The binder covered a surface of a virion structural protein made up of a short, exposed strand and the loops around it, including both ends of the target chain. All structures and binding effects described here were computed, and none was measured.

Target sequence: MPGIAVCNIDSAGGTIRPSGNSTGFYKGNPIAVLGDPVDGHGRSPHNSANMVQASTKAFIKGVPIVLQGMSASCGHTATGRPDATSSG

Starting minibinder of 63 residues: NLSRKEDAVMSYRSEKDGRMYYYSEEQLKIFMDTMNRFADEGKPFTLQEVLEEAMKEIERRNQ

Backbone model:
Amino acid sequence: MPGIAVCNIDSAGGTIRPSGNSTGFYKGNPIAVLGDPVDGHGRSPHNSANMVQASTKAFIKGVPIVLQGMSASCGHTATGRPDATSSG
Amino acid sequence: NLSRKEDAVMSYRSEKDGRMYYYSEEQLKIFMDTMNRFADEGKPFTLQEVLEEAMKEIERRNQ
């Protein structure tokens, strides 16, 4: 079962940074949500990536959370917290 | 246990019935406190398990 992706800890080629969620946290870091920017990690399109796939089940202020294996716009997929999992 | 959709700061599709449930800011705090307590205990857990445990506390507060 995929773990939740957490900003500042998890990556999709580059570190996922907080943008769309300021209220849901895992150990002091925001849970990653749809649209969160991904640090630059190469040439285009890796230098301007953001999360484009997210959960169909869990939403914070209407924005779905990112789970391990979900895609960034650059084609990389997210890592996740192995201890905190969700079925989708 | 459900908040009105327009007032919700968290929503979750239950695995039991497939319905979307909506939660208040207070209920989100209970959920997050529960999840982080489970993480501090150091064993694996699911978001569904967190929700089920958080609902017990929500119901206790409504008694």

In the starting model, the binder's first strand paired with the target's strand, with backbone hydrogen bonds running from Val9, Ser11 and Arg13 to target Lys61, Phe59 and Lys57, respectively. Binder Tyr12 rested on target Ala58, binder Met20 lay against target Phe59, and binder Glu15 reached target Lys57 and Ser87. The first helix presented Leu28, Met32, Met35, Asn36 and Ala39 to the target loop region from Thr23 to Ile31. Beyond that helix, Phe45, Thr46 and Leu47 met the target's terminal segments. Each design below added one mutation to the running best, which was initially this sequence.

The mutation p.Arg13Lys, in the first strand, left predicted binding about the same. Lysine kept both the backbone hydrogen bond and the packing that arginine had made with target Lys57. Either long, basic side chain apparently served, as might be expected where the hydrogen bonding came from the main chain. The starting sequence remained the running best.

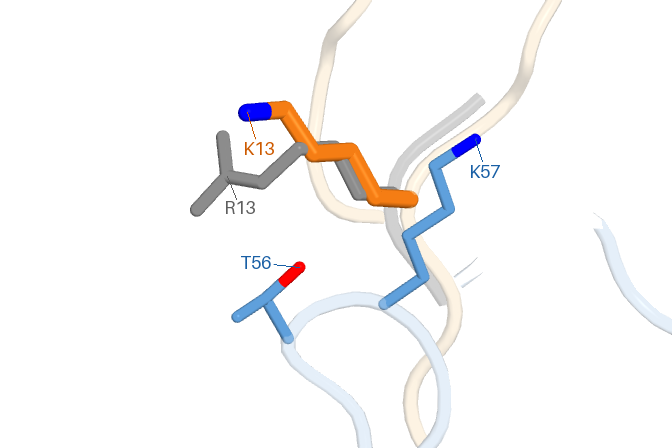
The p.Arg13Lys site beside target Thr56 and Lys57, with the old side chain gray, the new one orange and target residues blue. The close-ups each come from a single predicted structure, whose polar contacts are dashed; some don't hold up in repeat predictions, and the text doesn't count them.

At the start of the second helix, p.Leu47Ser gave a far poorer predicted binder. Leucine had packed against target Ile4 and Ser86 while its backbone bonded to Thr85. Serine preserved the backbone bond and the contact with Ser86, even adding a hydrogen bond to that residue, but it no longer reached Ile4. The new polar interaction seemed a poor exchange for hydrophobic packing, and leucine was retained.

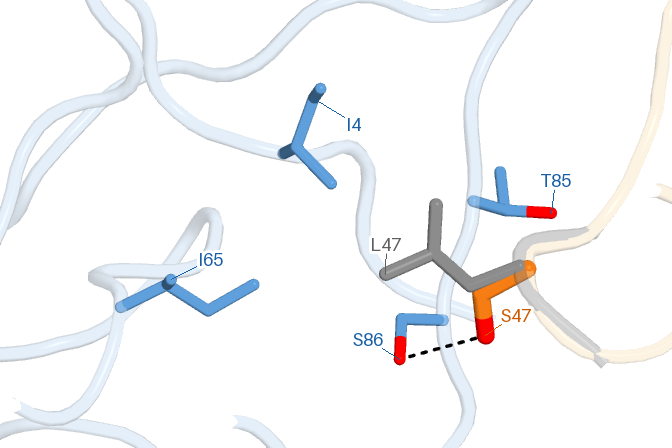
The p.Leu47Ser site with target Ile4, Ile65, Thr85 and Ser86.

A longer polar residue at the same position, p.Leu47Gln, also ranked far lower than the running best. Glutamine touched target Ile4 and Ser86 and bonded to the Thr85 backbone, just as leucine had. Reaching Ile4 was therefore not enough. The site probably favored a nonpolar side chain, since an amide is costly to remove from water unless it finds hydrogen-bonding partners. The mutation was discarded.

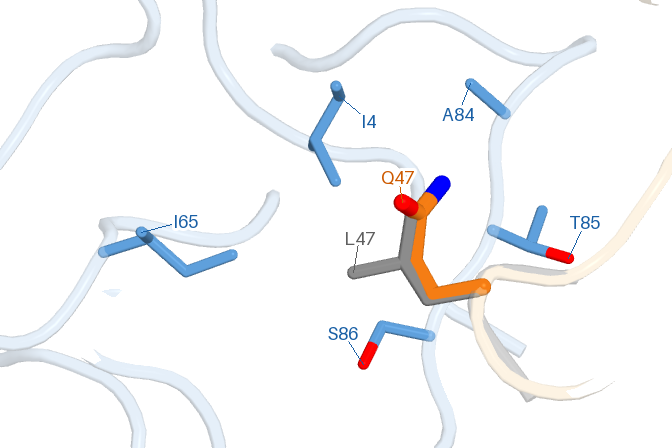
The p.Leu47Gln site among target Ile4, Ile65 and Ala84 to Ser86.

Predicted binding was weaker with p.Glu15Lys, a charge reversal in the loop after the first strand. Glutamate had formed a salt bridge with target Lys57 and a hydrogen bond to Ser87. Lysine made neither and only grazed target Met1 and Ser87. Losing those interactions, and bringing a positive charge near Lys57, plausibly accounted for the decline. Glu15 stayed.

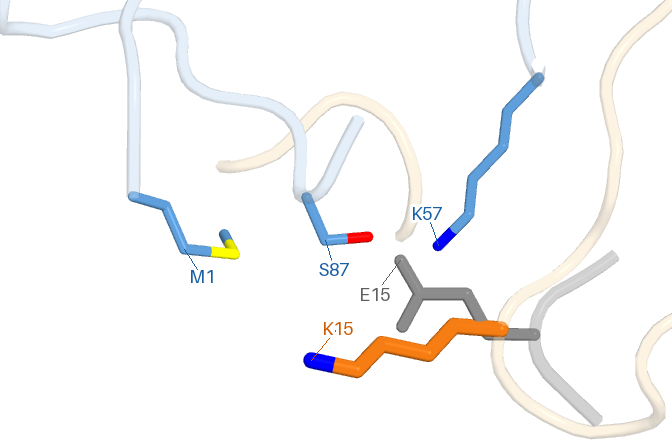
The p.Glu15Lys site with target Met1, Lys57 and Ser87.

The neighboring mutation p.Ser14Asp, at the end of the first strand, was computed to be favorable. Neither serine nor aspartate made lasting contact with the target, so the contacts did not explain the gain. Aspartate may have steadied the adjoining turn or added useful negative charge in the general vicinity of target Lys57. This design became the running best.

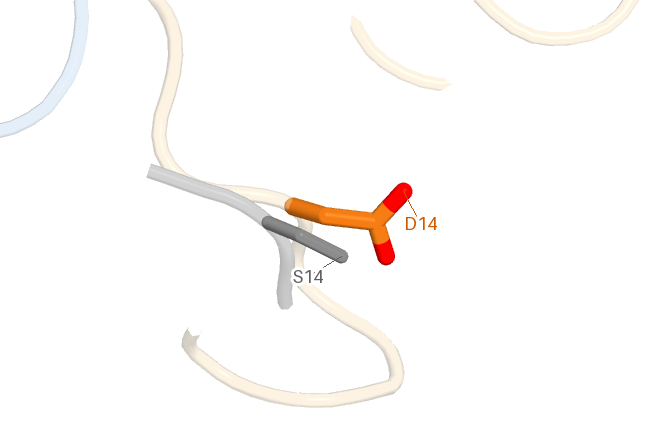
The p.Ser14Asp site, with no target residue near enough to be drawn.

In the first helix, p.Leu28Met produced a better predicted binder. Leucine had rested on target Thr23, and methionine kept that contact while extending to Ile60 on the target strand. Its longer, unbranched side chain probably reached nonpolar surface that leucine could not. Met28 was carried forward together with Asp14.

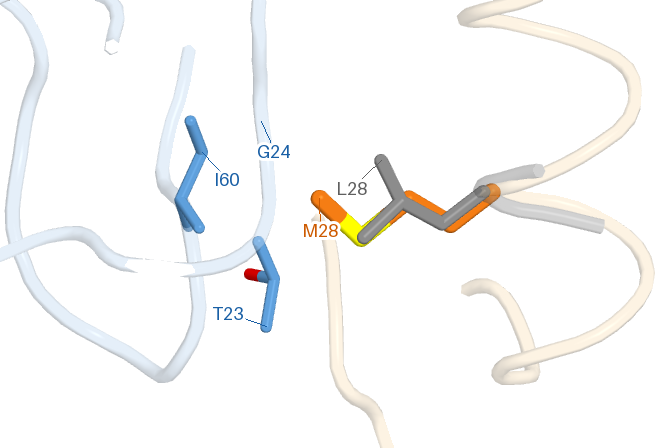
The p.Leu28Met site with target Thr23, Gly24 and Ile60.

The design carrying p.Phe45Tyr, in the loop between the helices, ranked far lower. Like phenylalanine, tyrosine packed against target Asp83 and Ala84 and made backbone hydrogen bonds with Asp83 and Thr85. The differences lay in the binder's first helix, where Met32 lost target Ile31, Ala39 lost target Tyr26, and Asn36 lost its hydrogen bond to the backbone of target Phe25. Accommodating the added hydroxyl may have shifted that helix. Phenylalanine was kept.

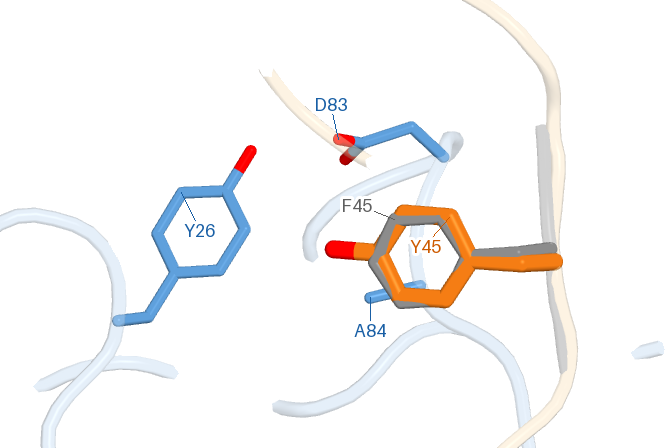
The p.Phe45Tyr site with target Tyr26, Asp83 and Ala84.

With p.Leu47His in the second helix, the design was expected to be a much weaker binder. Histidine maintained the backbone bond to target Thr85 and the packing on Ser86 but lost Ile4, and a new contact between binder Tyr12 and target Lys57 did not compensate. Like serine and glutamine, the polar ring appeared ill suited to a site that accommodated an aliphatic side chain. Leu47 remained.

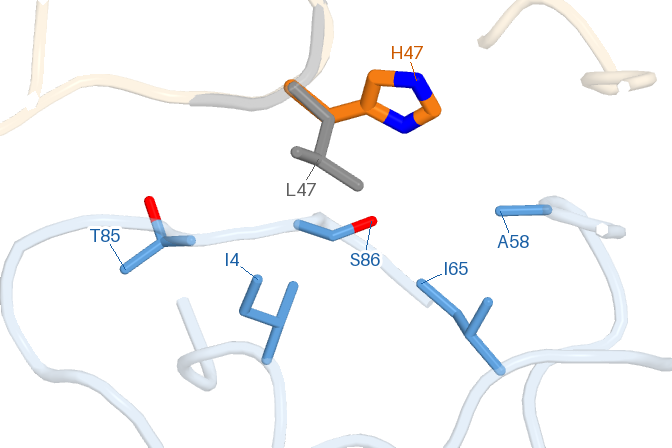
The p.Leu47His site with target Ile4, Ala58, Ile65, Thr85 and Ser86.

The loop mutation p.Phe45Asp was computed to be strongly unfavorable. Whereas phenylalanine had lain along target Asp83 to Thr85, the aspartate variant could not be placed reliably, so its contacts were unknown. Removing a large hydrophobic ring and introducing a negative charge near target Asp83 were both plausible causes. The running best was unchanged.

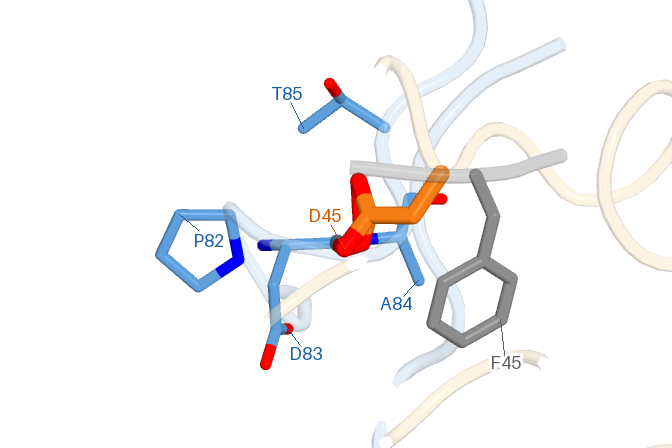
The p.Phe45Asp site beside target Pro82 to Thr85.

Further along the second helix, p.Leu51His ranked higher. Neither residue at this position engaged the target steadily, but binder Met35, already against target Tyr26, now also packed on Ile31. The effect may have been indirect, perhaps a small adjustment in how the binder's helices sat together, although the contacts did not establish a mechanism. His51 joined Asp14 and Met28 in the running best.

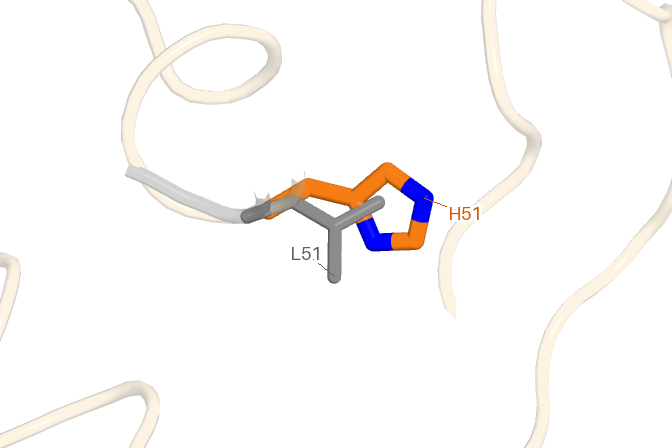
The p.Leu51His site, with no target residue within drawing range.

In the loop between the helices, p.Lys43His made no appreciable difference to the ranking. Lysine and histidine each only brushed target Asp83. Although lysine and aspartate carry opposite charges, they had formed no steady salt bridge, so there was probably little to lose. The mutation was not adopted.

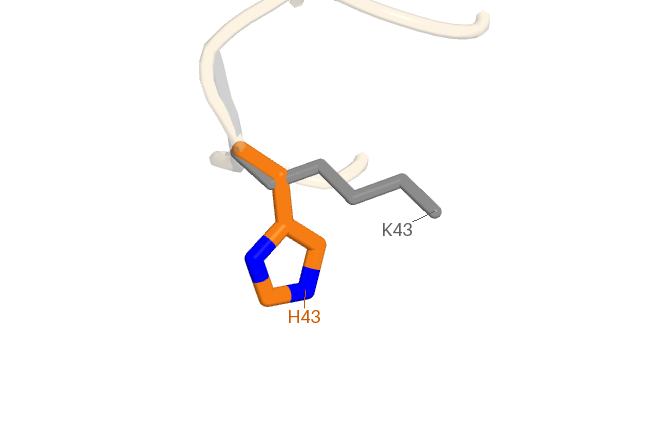
The p.Lys43His site, with no target residue close enough to appear.

Predicted binding was essentially unchanged by p.Tyr12Phe in the first strand. Phenylalanine lay against target Ala58 as tyrosine had, suggesting that the ring supplied the contact and the hydroxyl contributed little. The same chemical difference had mattered greatly at binder position 45, which showed how much a conservative substitution can depend on its surroundings. Tyr12 was retained.

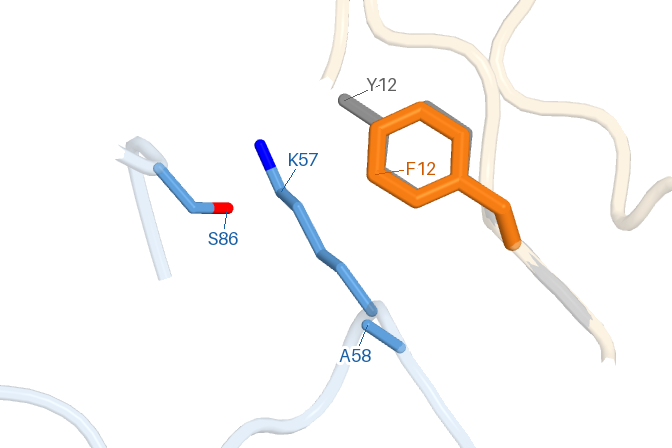
The p.Tyr12Phe site with target Lys57, Ala58 and Ser86.

Earlier in that strand, p.Val9Pro ranked about level with the running best. Proline kept the backbone hydrogen bond with target Lys61 but lacked valine's packing against it. Proline has no amide hydrogen to donate, yet its carbonyl can still accept a bond, which may explain the tolerance. Elsewhere, binder Glu15 gained packing on target Lys57, while binder Met28 lost target Ile60. Valine stayed in place.

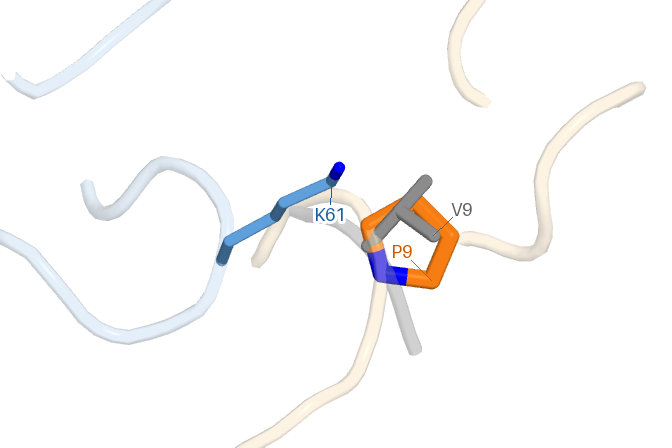
The p.Val9Pro site next to target Lys61.

The adjacent strand mutation p.Met10Thr yielded a poorer predicted binder. Both residues made only glancing contact with target Phe59, Ile60 and Lys61, so the interface offered no clear explanation. Methionine may have supported packing within the binder that the shorter, more polar threonine could not. The mutation was dropped.

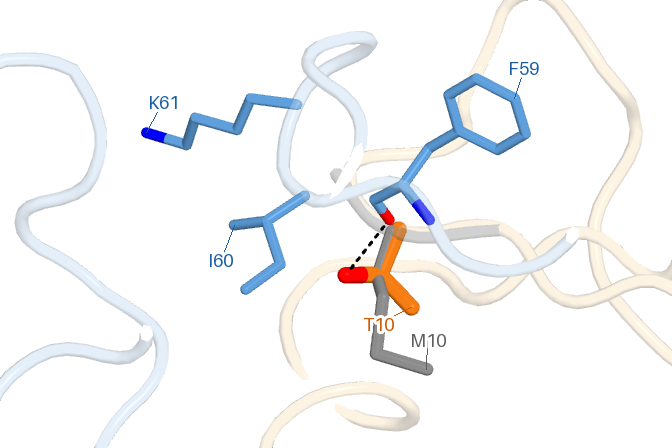
The p.Met10Thr site opposite target Phe59, Ile60 and Lys61.

Near the end of the first helix, p.Ala39Gly was computed to be roughly neutral. Alanine had packed against target Tyr26 and Lys27, whereas glycine merely skimmed those residues and Asp83. Meanwhile, binder Tyr12 and Glu15 gained packing on target Lys57, and binder Met32 on target Phe25. These gains may have offset the missing methyl group, or that group may have mattered little. The running best kept alanine.

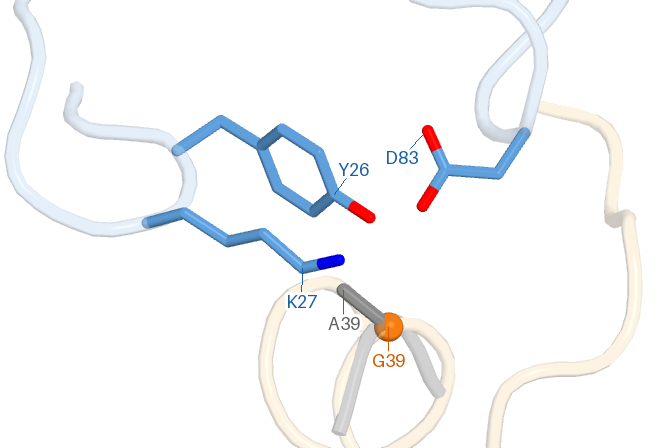
The p.Ala39Gly site with target Tyr26, Lys27 and Asp83.

The design with p.Ser24Asp, in the loop before the first helix, was expected to bind about as well as the running best. Neither side chain held a contact with the target, and added packing between binder Glu15 and target Lys57 brought no evident benefit. The earlier gain from Asp14 therefore seemed specific to its location, rather than a general reward for negative charge. Ser24 was kept.

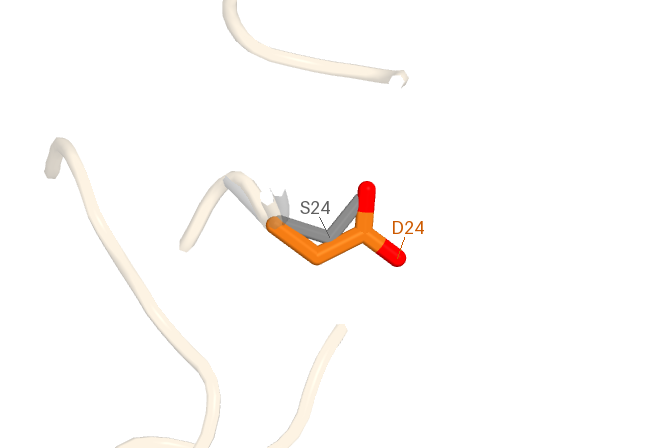
The p.Ser24Asp site, with no target residue near enough to show.

Introduced again between the helices, now in the presence of His51, p.Phe45Tyr gave weaker predicted binding. Tyrosine once more preserved the local contacts with target Asp83, Ala84 and Thr85. However, binder Met32 and Met35 both lost target Ile31, and Asn36 lost its bond to the backbone of target Phe25. New packing of binder Tyr12 and Glu15 on target Lys57 did not make up the difference. The recurring losses supported the inference that the hydroxyl disturbed the seating of the first helix, and the mutation was rejected.

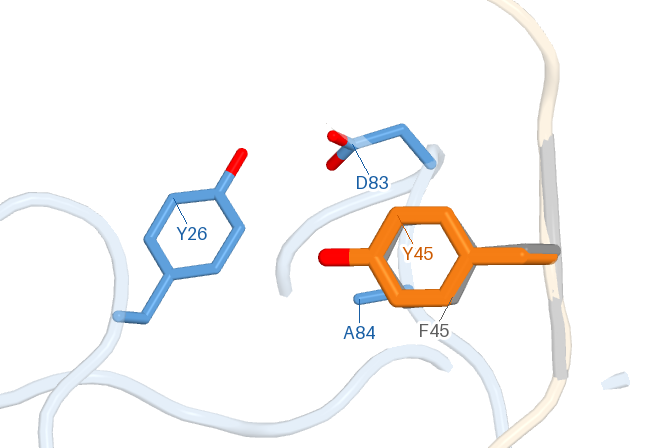
The p.Phe45Tyr site in the His51 background, with target Tyr26, Asp83 and Ala84.

The best design overall was p.Ser14Asp + p.Leu28Met + p.Leu51His. It ranked far higher than the starting sequence, and its interface was predicted with confidence.

Final sequence: NLSRKEDAVMSYRDEKDGRMYYYSEEQMKIFMDTMNRFADEGKPFTLQEVHEEAMKEIERRNQ

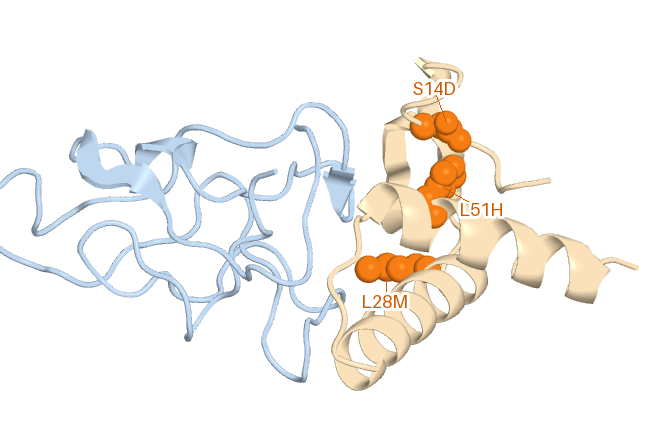
The final complex, with the target pale blue, the binder pale orange and the side chains of p.Ser14Asp + p.Leu28Met + p.Leu51His as orange spheres.

Taken together, the predictions favored a binder that paired its first strand with target Lys57 to Lys61 and laid nonpolar side chains against the surrounding loops. Binder positions 45 and 47 were the most demanding of those tested. Position 45 favored phenylalanine against target Asp83 and Ala84, and position 47 favored leucine against target Ile4 and Ser86. Position 15 favored an acidic side chain able to pair with target Lys57. Along the first helix, the preferred model had a flexible methionine at position 28 spanning target Thr23 and Ile60. It also had Met32 and Met35 on target Ile31 and Asn36 bonded to the target backbone, although these last positions were never mutated.

The predictions also favored Asp14, His51 and Met10, despite their having little or no direct contact with the target, while the substitutions tried at binder positions 9, 12, 13, 24, 39 and 43 were tolerated without benefit. The changes to avoid, by these computations, were polar residues at position 47, a hydroxyl on the ring or an acidic replacement at position 45, a positive charge at position 15, and threonine at position 10.